# An antibody Fv against a Parvimonas DUF5301 protein

The target is a DUF5301 domain-containing protein from Parvimonas, possibly just one domain of it.

Target sequence: MKNFKKYLVLLFCLTLLSACGRDKIVLPKPADLDYIKVVRVMNKIDEKEILKIENQEEIKNFVDEISGATKTKDESIQDEPVNVDMYFKVEFYHKVSKDNPSKLYIYKTKKYTEKEYIYFEQPYRGIFKKNLNDLKFIKGLQ

Starting Fv: VH: QVQLVQSGAEVKKPGSSVKVSCKASGYASPFYSINWVRQAPGQGLEWMGEILPHSGGTYYNEKFKAKATITADKSTSTAYMELSSLRSEDTAVYYCAREDFPLDYITYYWGQGTTVTVSS VL: DIQMTQSPSSLSASVGDRVTITCRASQDVGHSVNWYQQKPGKAPKLLIYYADKLQSGVPSRFSGSGSGTDFTFTISSLQPEDIATYFCQQESRNSTTFGGGTKVEIK

Structure prediction before any mutation:
Amino acid sequence: MKNFKKYLVLLFCLTLLSACGRDKIVLPKPADLDYIKVVRVMNKIDEKEILKIENQEEIKNFVDEISGATKTKDESIQDEPVNVDMYFKVEFYHKVSKDNPSKLYIYKTKKYTEKEYIYFEQPYRGIFKKNLNDLKFIKGLQ
Amino acid sequence: QVQLVQSGAEVKKPGSSVKVSCKASGYASPFYSINWVRQAPGQGLEWMGEILPHSGGTYYNEKFKAKATITADKSTSTAYMELSSLRSEDTAVYYCAREDFPLDYITYYWGQGTTVTVSS
Amino acid sequence: DIQMTQSPSSLSASVGDRVTITCRASQDVGHSVNWYQQKPGKAPKLLIYYADKLQSGVPSRFSGSGSGTDFTFTISSLQPEDIATYFCQQESRNSTTFGGGTKVEIK
């Protein structure tokens, strides 16, 4: 009887956790980051590091600006964006695990009729969008 | 609109050096590179190298690696190229060109050019 | 490093003619080819970027095509103001190489 109630509470908490946060992008905490690199990628093979962000306030501003991006219906099923000529590869270098940056891809696409959106892809996690007018720092990349 | 203004023409003797400046003004993306391109009289364009002020990276054409030193000062929005051990064949117009990195297109802004004449 | 072979080195055509200029890269550069117009005493002006994309404010008679190693620049109907030298440029692998240029004149 006591164990049954414990398992019911645990199951209920698991269902709440699985439903929570699905609509919004989940990003590294700024305080856990050592620095951010932004790399322009063209032709899938031409990479140029265009920015390195080491200042903690700038790191926070960058992460906060992407926060609130909402999930699209599309899935990310590959390591890198497909059918996109030019994109930014964002590498989040963590203070604890410096050799394994987490990655985010930023691009525009003609796939959607909505011209005012910027897309954010986390490999194997999802494709998210945010209105261009809600972006300050990333708007300067246009 | 971004505008690039280069320093004035220079007349130099062989063996000397020259430092050309390239100052950006107007609204601009914070993510860009500054390229240096030379054009000898009656000749085509030669890329010399570039600097990315916000990442600190430099890339040089191997031909010019010993001739040119490219630097930038972010606080004044100015890029520099210093040419050393000048020879008569270094007589050329030297352009700076700014490449901005927008998501879905490429854009270039060019300075007016700086004529460097090396003669005795 | 990557070489860009541009041809012809010069050409003459009549107003209204179609003009075609080619560039060949020594290595695969994908779509990373731009086309410039340069008039005497002036800095180059970007016309076409990423092989086939028209720069803002550039007349639609200018176009580009190609990918990989072979690239073509076209003026569909030559105008008197198009007298200039035209250059291709590759910008792959953190390097930039210009073609030798094509001087375009009116007959």

The site spans the target's strands and connecting loop from Arg40 to Lys52, neighbouring residues around Phe88 and Ile106, and the C-terminal helix and tail. Antibody residues are marked heavy or light, and unmarked residues belong to the target. Numbering is sequential along each chain.

All structures and shifts in binding here come from computation, not experiment. Each mutant is built on, and compared with, the incumbent, the best design so far.

## Heavy CDR2 and CDR3

Q: Heavy His54 rests against Leu51. What does heavy His54→Asn do?

A: The modelled interaction gets stronger, and this mutant becomes the incumbent. The asparagine trades the Leu51 contact for a backbone-to-backbone hydrogen bond with Lys52, and heavy Ser55 reaches Ile50. Asparagine readily adopts turn conformations, so it may help the loop settle against the target strand.

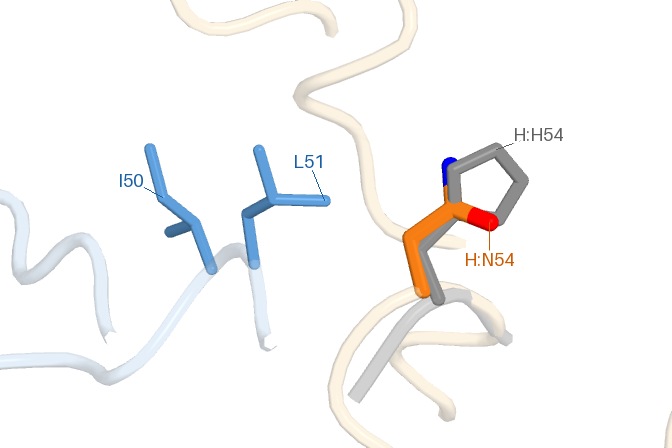
Heavy His54→Asn near Ile50 and Leu51, with the old side chain gray, the new one orange and target residues blue. Dashes in these pictures mark polar contacts in a single prediction; the discussion ignores those that don't recur across predictions.

Q: Heavy Phe101 lies against Arg40 and Ile50, and heavy Pro102 against Gln142. What follows from heavy Phe101→Trp with heavy Pro102→Asp?

A: The modelled interaction is about the same, so the incumbent stays. Tryptophan adds Lys48 to the existing contacts, while aspartate leaves Gln142 and only grazes Met86. A gain and a loss may cancel, or neither may matter much.

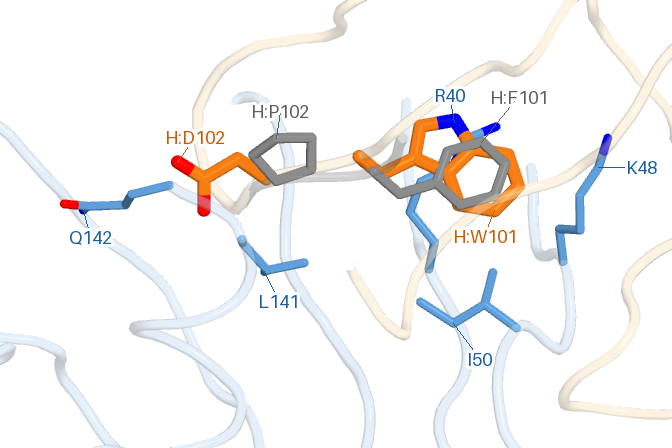
Heavy Phe101→Trp and Pro102→Asp with the target's Arg40, Lys48, Ile50, Leu141 and Gln142.

Q: Heavy Tyr105 leans on Gln142 and hydrogen-bonds to its backbone. How does heavy Tyr105→Asn fare?

A: It leaves the modelled interaction essentially unchanged and is not kept. Asparagine gives up both contacts and merely brushes Met86, suggesting that the tyrosine's hold on the target's last residue is worth little.

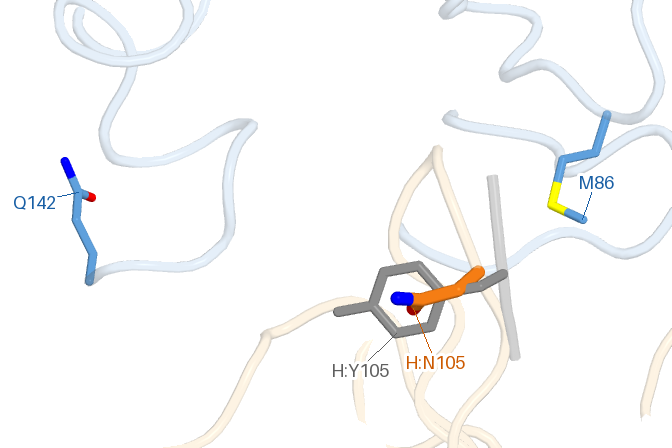
Heavy Tyr105→Asn with Met86 and Gln142.

## The hydrophobic patch and the Met42–Lys52 stretch

Q: Heavy Leu103 sits among Phe88, Ile106, Tyr107, Lys108, Ile118 and Leu141, sharing a backbone hydrogen bond with the last. Light His31 makes a backbone hydrogen bond to Asn43. What about heavy Leu103→Val with light His31→Phe?

A: The modelled interaction holds level, and the incumbent remains. Valine loses Lys108 and Leu141, while phenylalanine keeps the backbone bond and adds packing against Met42, Asn43 and Asp85. The ring's new contacts may offset the shorter reach of valine.

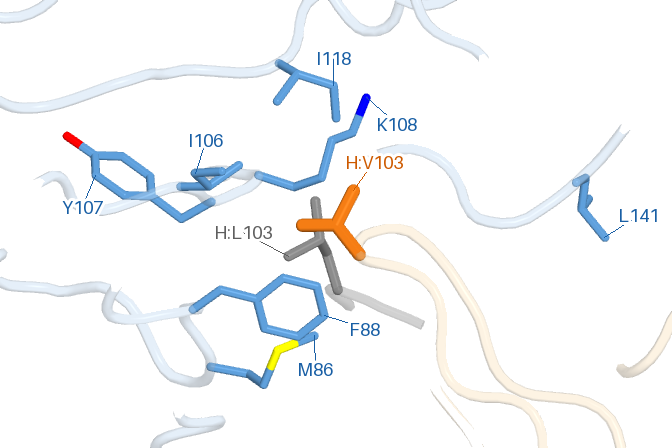
Heavy Leu103→Val amid Phe88, Ile106, Tyr107, Lys108, Ile118 and Leu141.

Q: Heavy Leu52 touches Lys48 and Ile50. Heavy Ser55 lies along Glu49, Ile50 and Leu51, hydrogen-bonding to the Glu49 backbone. What happens with heavy Leu52→Ile and heavy Ser55→Ala?

A: No clear change appears in the modelled interaction, and the pair is set aside. Both new residues keep their packing partners. The serine's hydrogen bond disappears, so a close fit seems to count for more here than the hydroxyl.

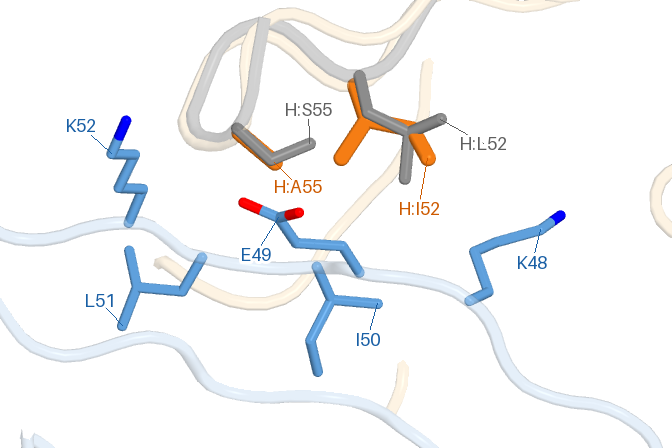
Heavy Leu52→Ile and Ser55→Ala beside target residues Lys48 through Lys52.

Q: Light Tyr50 covers Met42, Asp85 and Met86, hydrogen-bonding to Asn43 and the Asp85 backbone. Light Arg93 makes a backbone hydrogen bond to Asp46. Where do light Tyr50→Ser and light Arg93→Tyr lead?

A: To a much weaker modelled interaction, so neither is kept. Serine finds no lasting contact, the new tyrosine lies against Ile45, and light His31 and light Ser92 lose their hydrogen bonds. Removing the broad ring from Met42 could loosen the light chain's hold, though either replacement may be responsible.

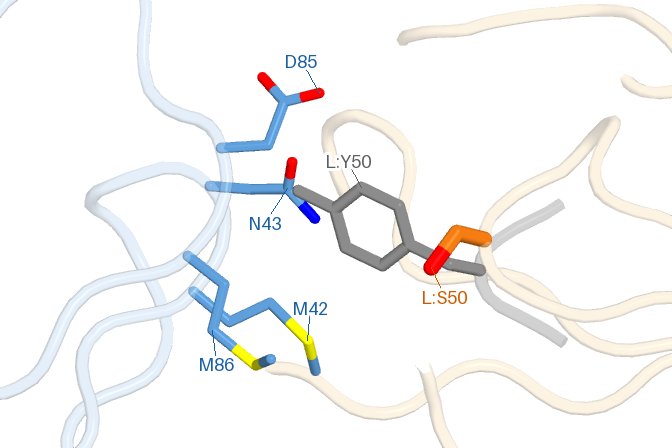
Light Tyr50→Ser with Met42, Asn43, Asp85 and Met86.

Q: Light His31 has its backbone hydrogen bond to Asn43. What does light His31→Asn do alone?

A: The modelled interaction weakens, and histidine stays. Asparagine only skims Met42, Asn43 and Asp85, while light Tyr50 loses its Asn43 bond and its packing against Asp85. Since phenylalanine keeps the backbone bond in the earlier pair, a ring here may help seat the loop and its neighbours.

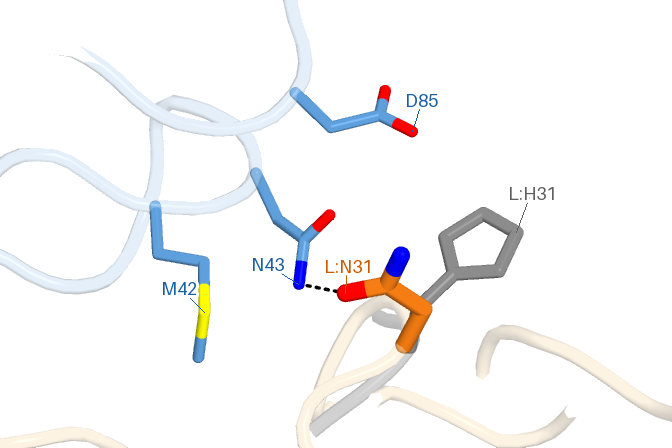
Light His31→Asn with Met42, Asn43 and Asp85.

Q: Heavy Ser55 fits against Glu49 through Leu51, and light Ser92 hydrogen-bonds to Asp46. What comes of heavy Ser55→Asn with light Ser92→Gly?

A: The modelled interaction gets far weaker, and the incumbent stands. Asparagine hydrogen-bonds to Glu49 but loses the packing, and heavy Asn54 loses its bond with Lys52. Glycine hardly reaches Asp46. Crowding in the heavy loop and slack in the light loop are both plausible causes.

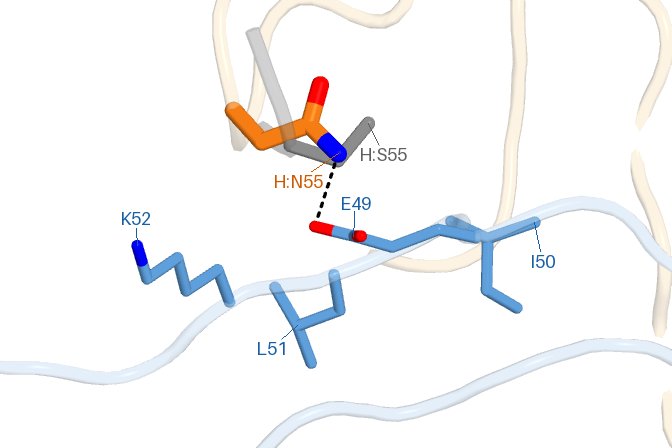
Heavy Ser55→Asn with Glu49, Ile50, Leu51 and Lys52.

Q: Heavy Ser55 bonds to the Glu49 backbone, and heavy Pro102 touches Gln142. What about heavy Ser55→Ala with heavy Pro102→Arg?

A: This pair strengthens the modelled interaction, and both replacements enter the incumbent. Alanine retains the strand packing. Arginine lies against Leu141 and hydrogen-bonds to the backbones of Gly140 and Gln142, although heavy Asp104 loses its salt bridge with Lys108. Arginine plausibly suits the exposed carbonyls at a helix end, but neither replacement is tested alone.

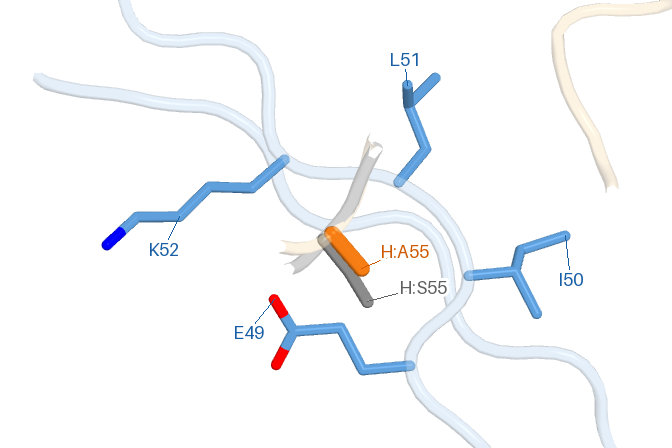
Heavy Ser55→Ala with Glu49, Ile50, Leu51 and Lys52.

Q: Heavy Asp104 now only brushes Met86 and Lys108, and light Ser92 scarcely meets Asp46. What do heavy Asp104→Asn and light Ser92→Phe bring?

A: A stronger modelled interaction, and a new incumbent. Asparagine remains peripheral, while phenylalanine settles against Ile45 and Asp46, and light Arg93 gains a hydrogen bond to the Ile45 backbone. Covering the hydrophobic Ile45 may outweigh the accompanying loss of light-chain hydrogen bonds to Asn43, though removing the aspartate's charge could also contribute.

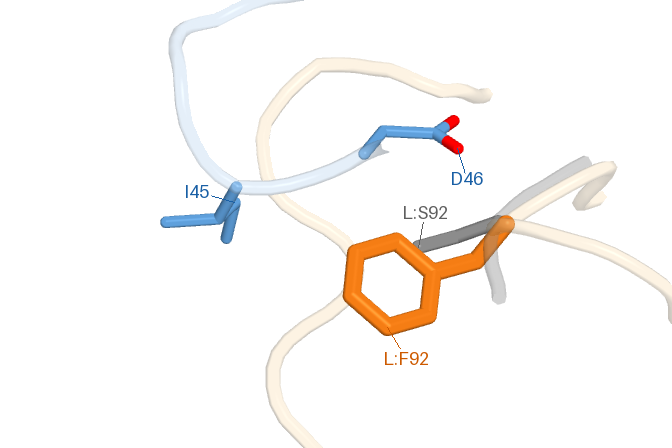
Light Ser92→Phe with Ile45 and Asp46.

Q: Heavy Asn54 pairs its backbone with that of Lys52. How does heavy Asn54→Ala fare?

A: The modelled interaction gets weaker, so asparagine stays. Alanine keeps the backbone bond and even touches Leu51, so local contacts do not explain the result. Farther away, heavy Phe31, heavy Phe101 and heavy Leu103 lose some packing. Asparagine may outdo both histidine and alanine through loop shape.

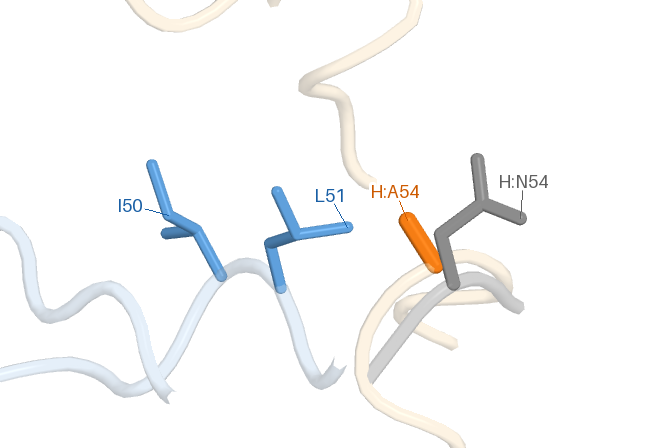
Heavy Asn54→Ala with Ile50 and Leu51.

Q: Heavy Leu52 meets Lys48 and Ile50, while light Tyr50 spans Met42, Asn43, Asp85 and Met86. What follows from heavy Leu52→Trp with light Tyr50→Leu?

A: The pair weakens the modelled interaction and is dropped. Tryptophan finds no new partner, the new leucine keeps only Met42, and heavy Glu50 loses its salt bridge with Lys48. Bulk beside that lysine, reduced coverage around Asp85, or both could be the cause.

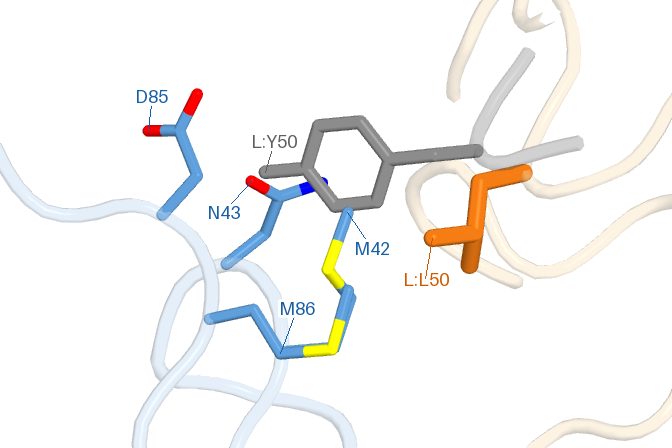
Light Tyr50→Leu with Met42, Asn43, Asp85 and Met86.

Q: Heavy Ala55 lies along Glu49 through Leu51, and heavy Asn104 grazes Met86 and Lys108. What happens with heavy Ala55→Gly and heavy Asn104→Leu?

A: The modelled interaction hardly moves, and neither is adopted. Glycine gives up the strand packing, but heavy Asn54 reaches Leu51 and the new leucine rests against Lys108. These shifts may roughly balance.

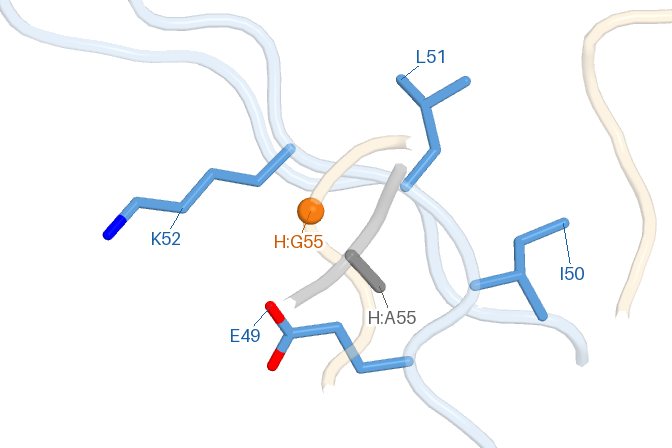
Heavy Ala55→Gly with Glu49, Ile50, Leu51 and Lys52.

## Around the target's C-terminal helix

Q: Heavy Ser29 touches Gly140 and hydrogen-bonds to its backbone. Heavy Arg102 touches Leu141 and bonds to the Gly140 and Gln142 backbones. What do heavy Ser29→Phe and heavy Arg102→Phe do?

A: The modelled interaction becomes much weaker, and the incumbent stays. The mutant cannot be placed reliably on the target, so its contacts are unknown. Phenylalanine side chains cannot supply those hydrogen bonds and may crowd the helix end, but the two effects cannot be separated.

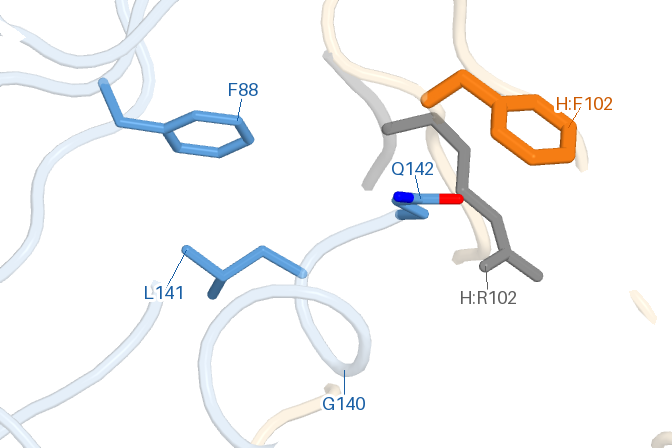
Heavy Arg102→Phe with Phe88, Gly140, Leu141 and Gln142.

Q: Heavy Tyr105 still touches and hydrogen-bonds to Gln142, now alongside heavy Arg102. What does heavy Tyr105→Asn do in this setting?

A: Again the modelled interaction is about level, and tyrosine is retained. Asparagine only skims Met86, while heavy Arg102 gains packing against Gln142 and loses its Gly140 bond. The tyrosine's contacts appear dispensable in both backgrounds.

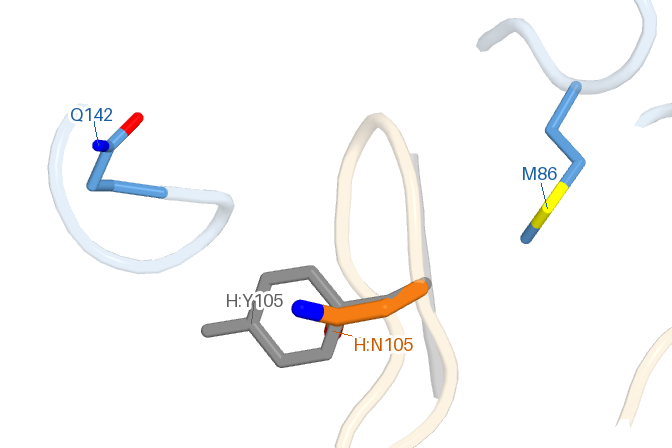
Heavy Tyr105→Asn beside Met86 and Gln142.

Q: Heavy Arg102 engages Gly140 through Gln142, and light Tyr50 covers Met42, Asn43, Asp85 and Met86. What about heavy Arg102→Asn with light Tyr50→Asn?

A: A weaker modelled interaction results, and the pair is not kept. Heavy Asn102 makes only glancing contacts, light Asn50 exchanges broad packing for a hydrogen bond to Asn43, and other heavy-chain packing thins. Both side chains may be too short, though their shares of the loss are unknown.

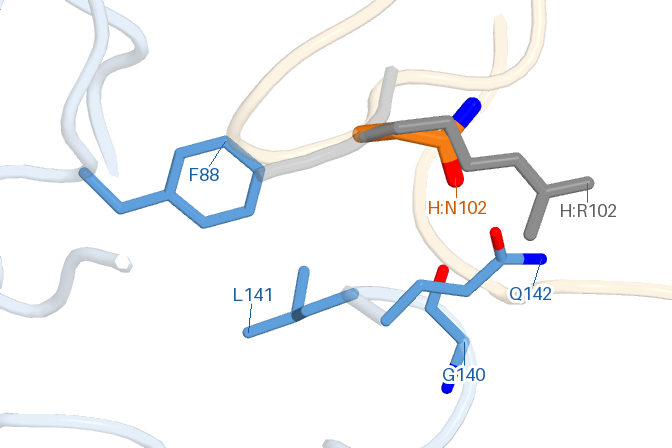
Heavy Arg102→Asn with Phe88, Gly140, Leu141 and Gln142.

## The whole interface

The best design carries heavy His54→Asn, Ser55→Ala, Pro102→Arg and Asp104→Asn, plus light Ser92→Phe. Its modelled interaction is much stronger than the starting Fv's, and its interface is predicted with confidence.

Final Fv: VH: QVQLVQSGAEVKKPGSSVKVSCKASGYASPFYSINWVRQAPGQGLEWMGEILPNAGGTYYNEKFKAKATITADKSTSTAYMELSSLRSEDTAVYYCAREDFRLNYITYYWGQGTTVTVSS VL: DIQMTQSPSSLSASVGDRVTITCRASQDVGHSVNWYQQKPGKAPKLLIYYADKLQSGVPSRFSGSGSGTDFTFTISSLQPEDIATYFCQQEFRNSTTFGGGTKVEIK

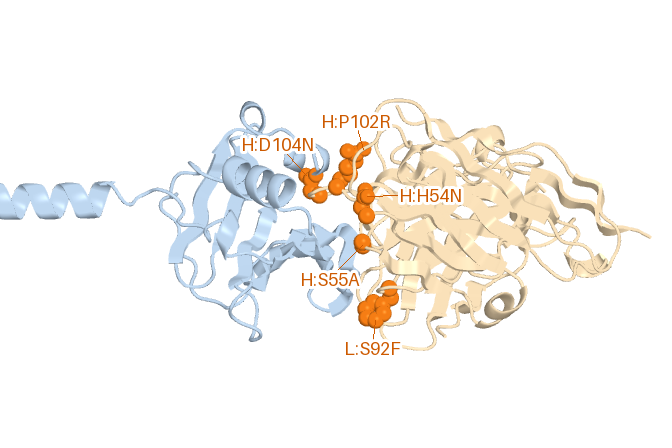
The final complex, with the target pale blue, the antibody pale orange and side chains that differ from the start as orange spheres.

Along the target strand from Lys48 to Lys52, the predictions favor a medium aliphatic residue at heavy 52, asparagine at heavy 54 and a small side chain at heavy 55. At the helix end, they favor hydrogen-bond donors, namely heavy Ser29 and the long heavy Arg102. Hydrophobic residues at heavy 31, 101 and 103 cover the surface around Ile50 and Phe88. Heavy Glu50 and heavy Glu99 pair with Lys48 and Arg40, although they, like heavy Phe31, are never varied. Heavy 104 and 105 appear tolerant.

On the light chain, the predictions favor rings: at 31 beside Asn43, at 50 over Met42 and at 92 against Ile45.

They disfavor histidine or alanine at heavy 54 and asparagine at light 31. With less certainty, because the evidence comes from paired replacements, they also argue against shrinking light Tyr50, putting glycine at light 92 or tyrosine at light 93, adding bulk at heavy 29, 52 or 55, and exchanging heavy Arg102 for phenylalanine or asparagine.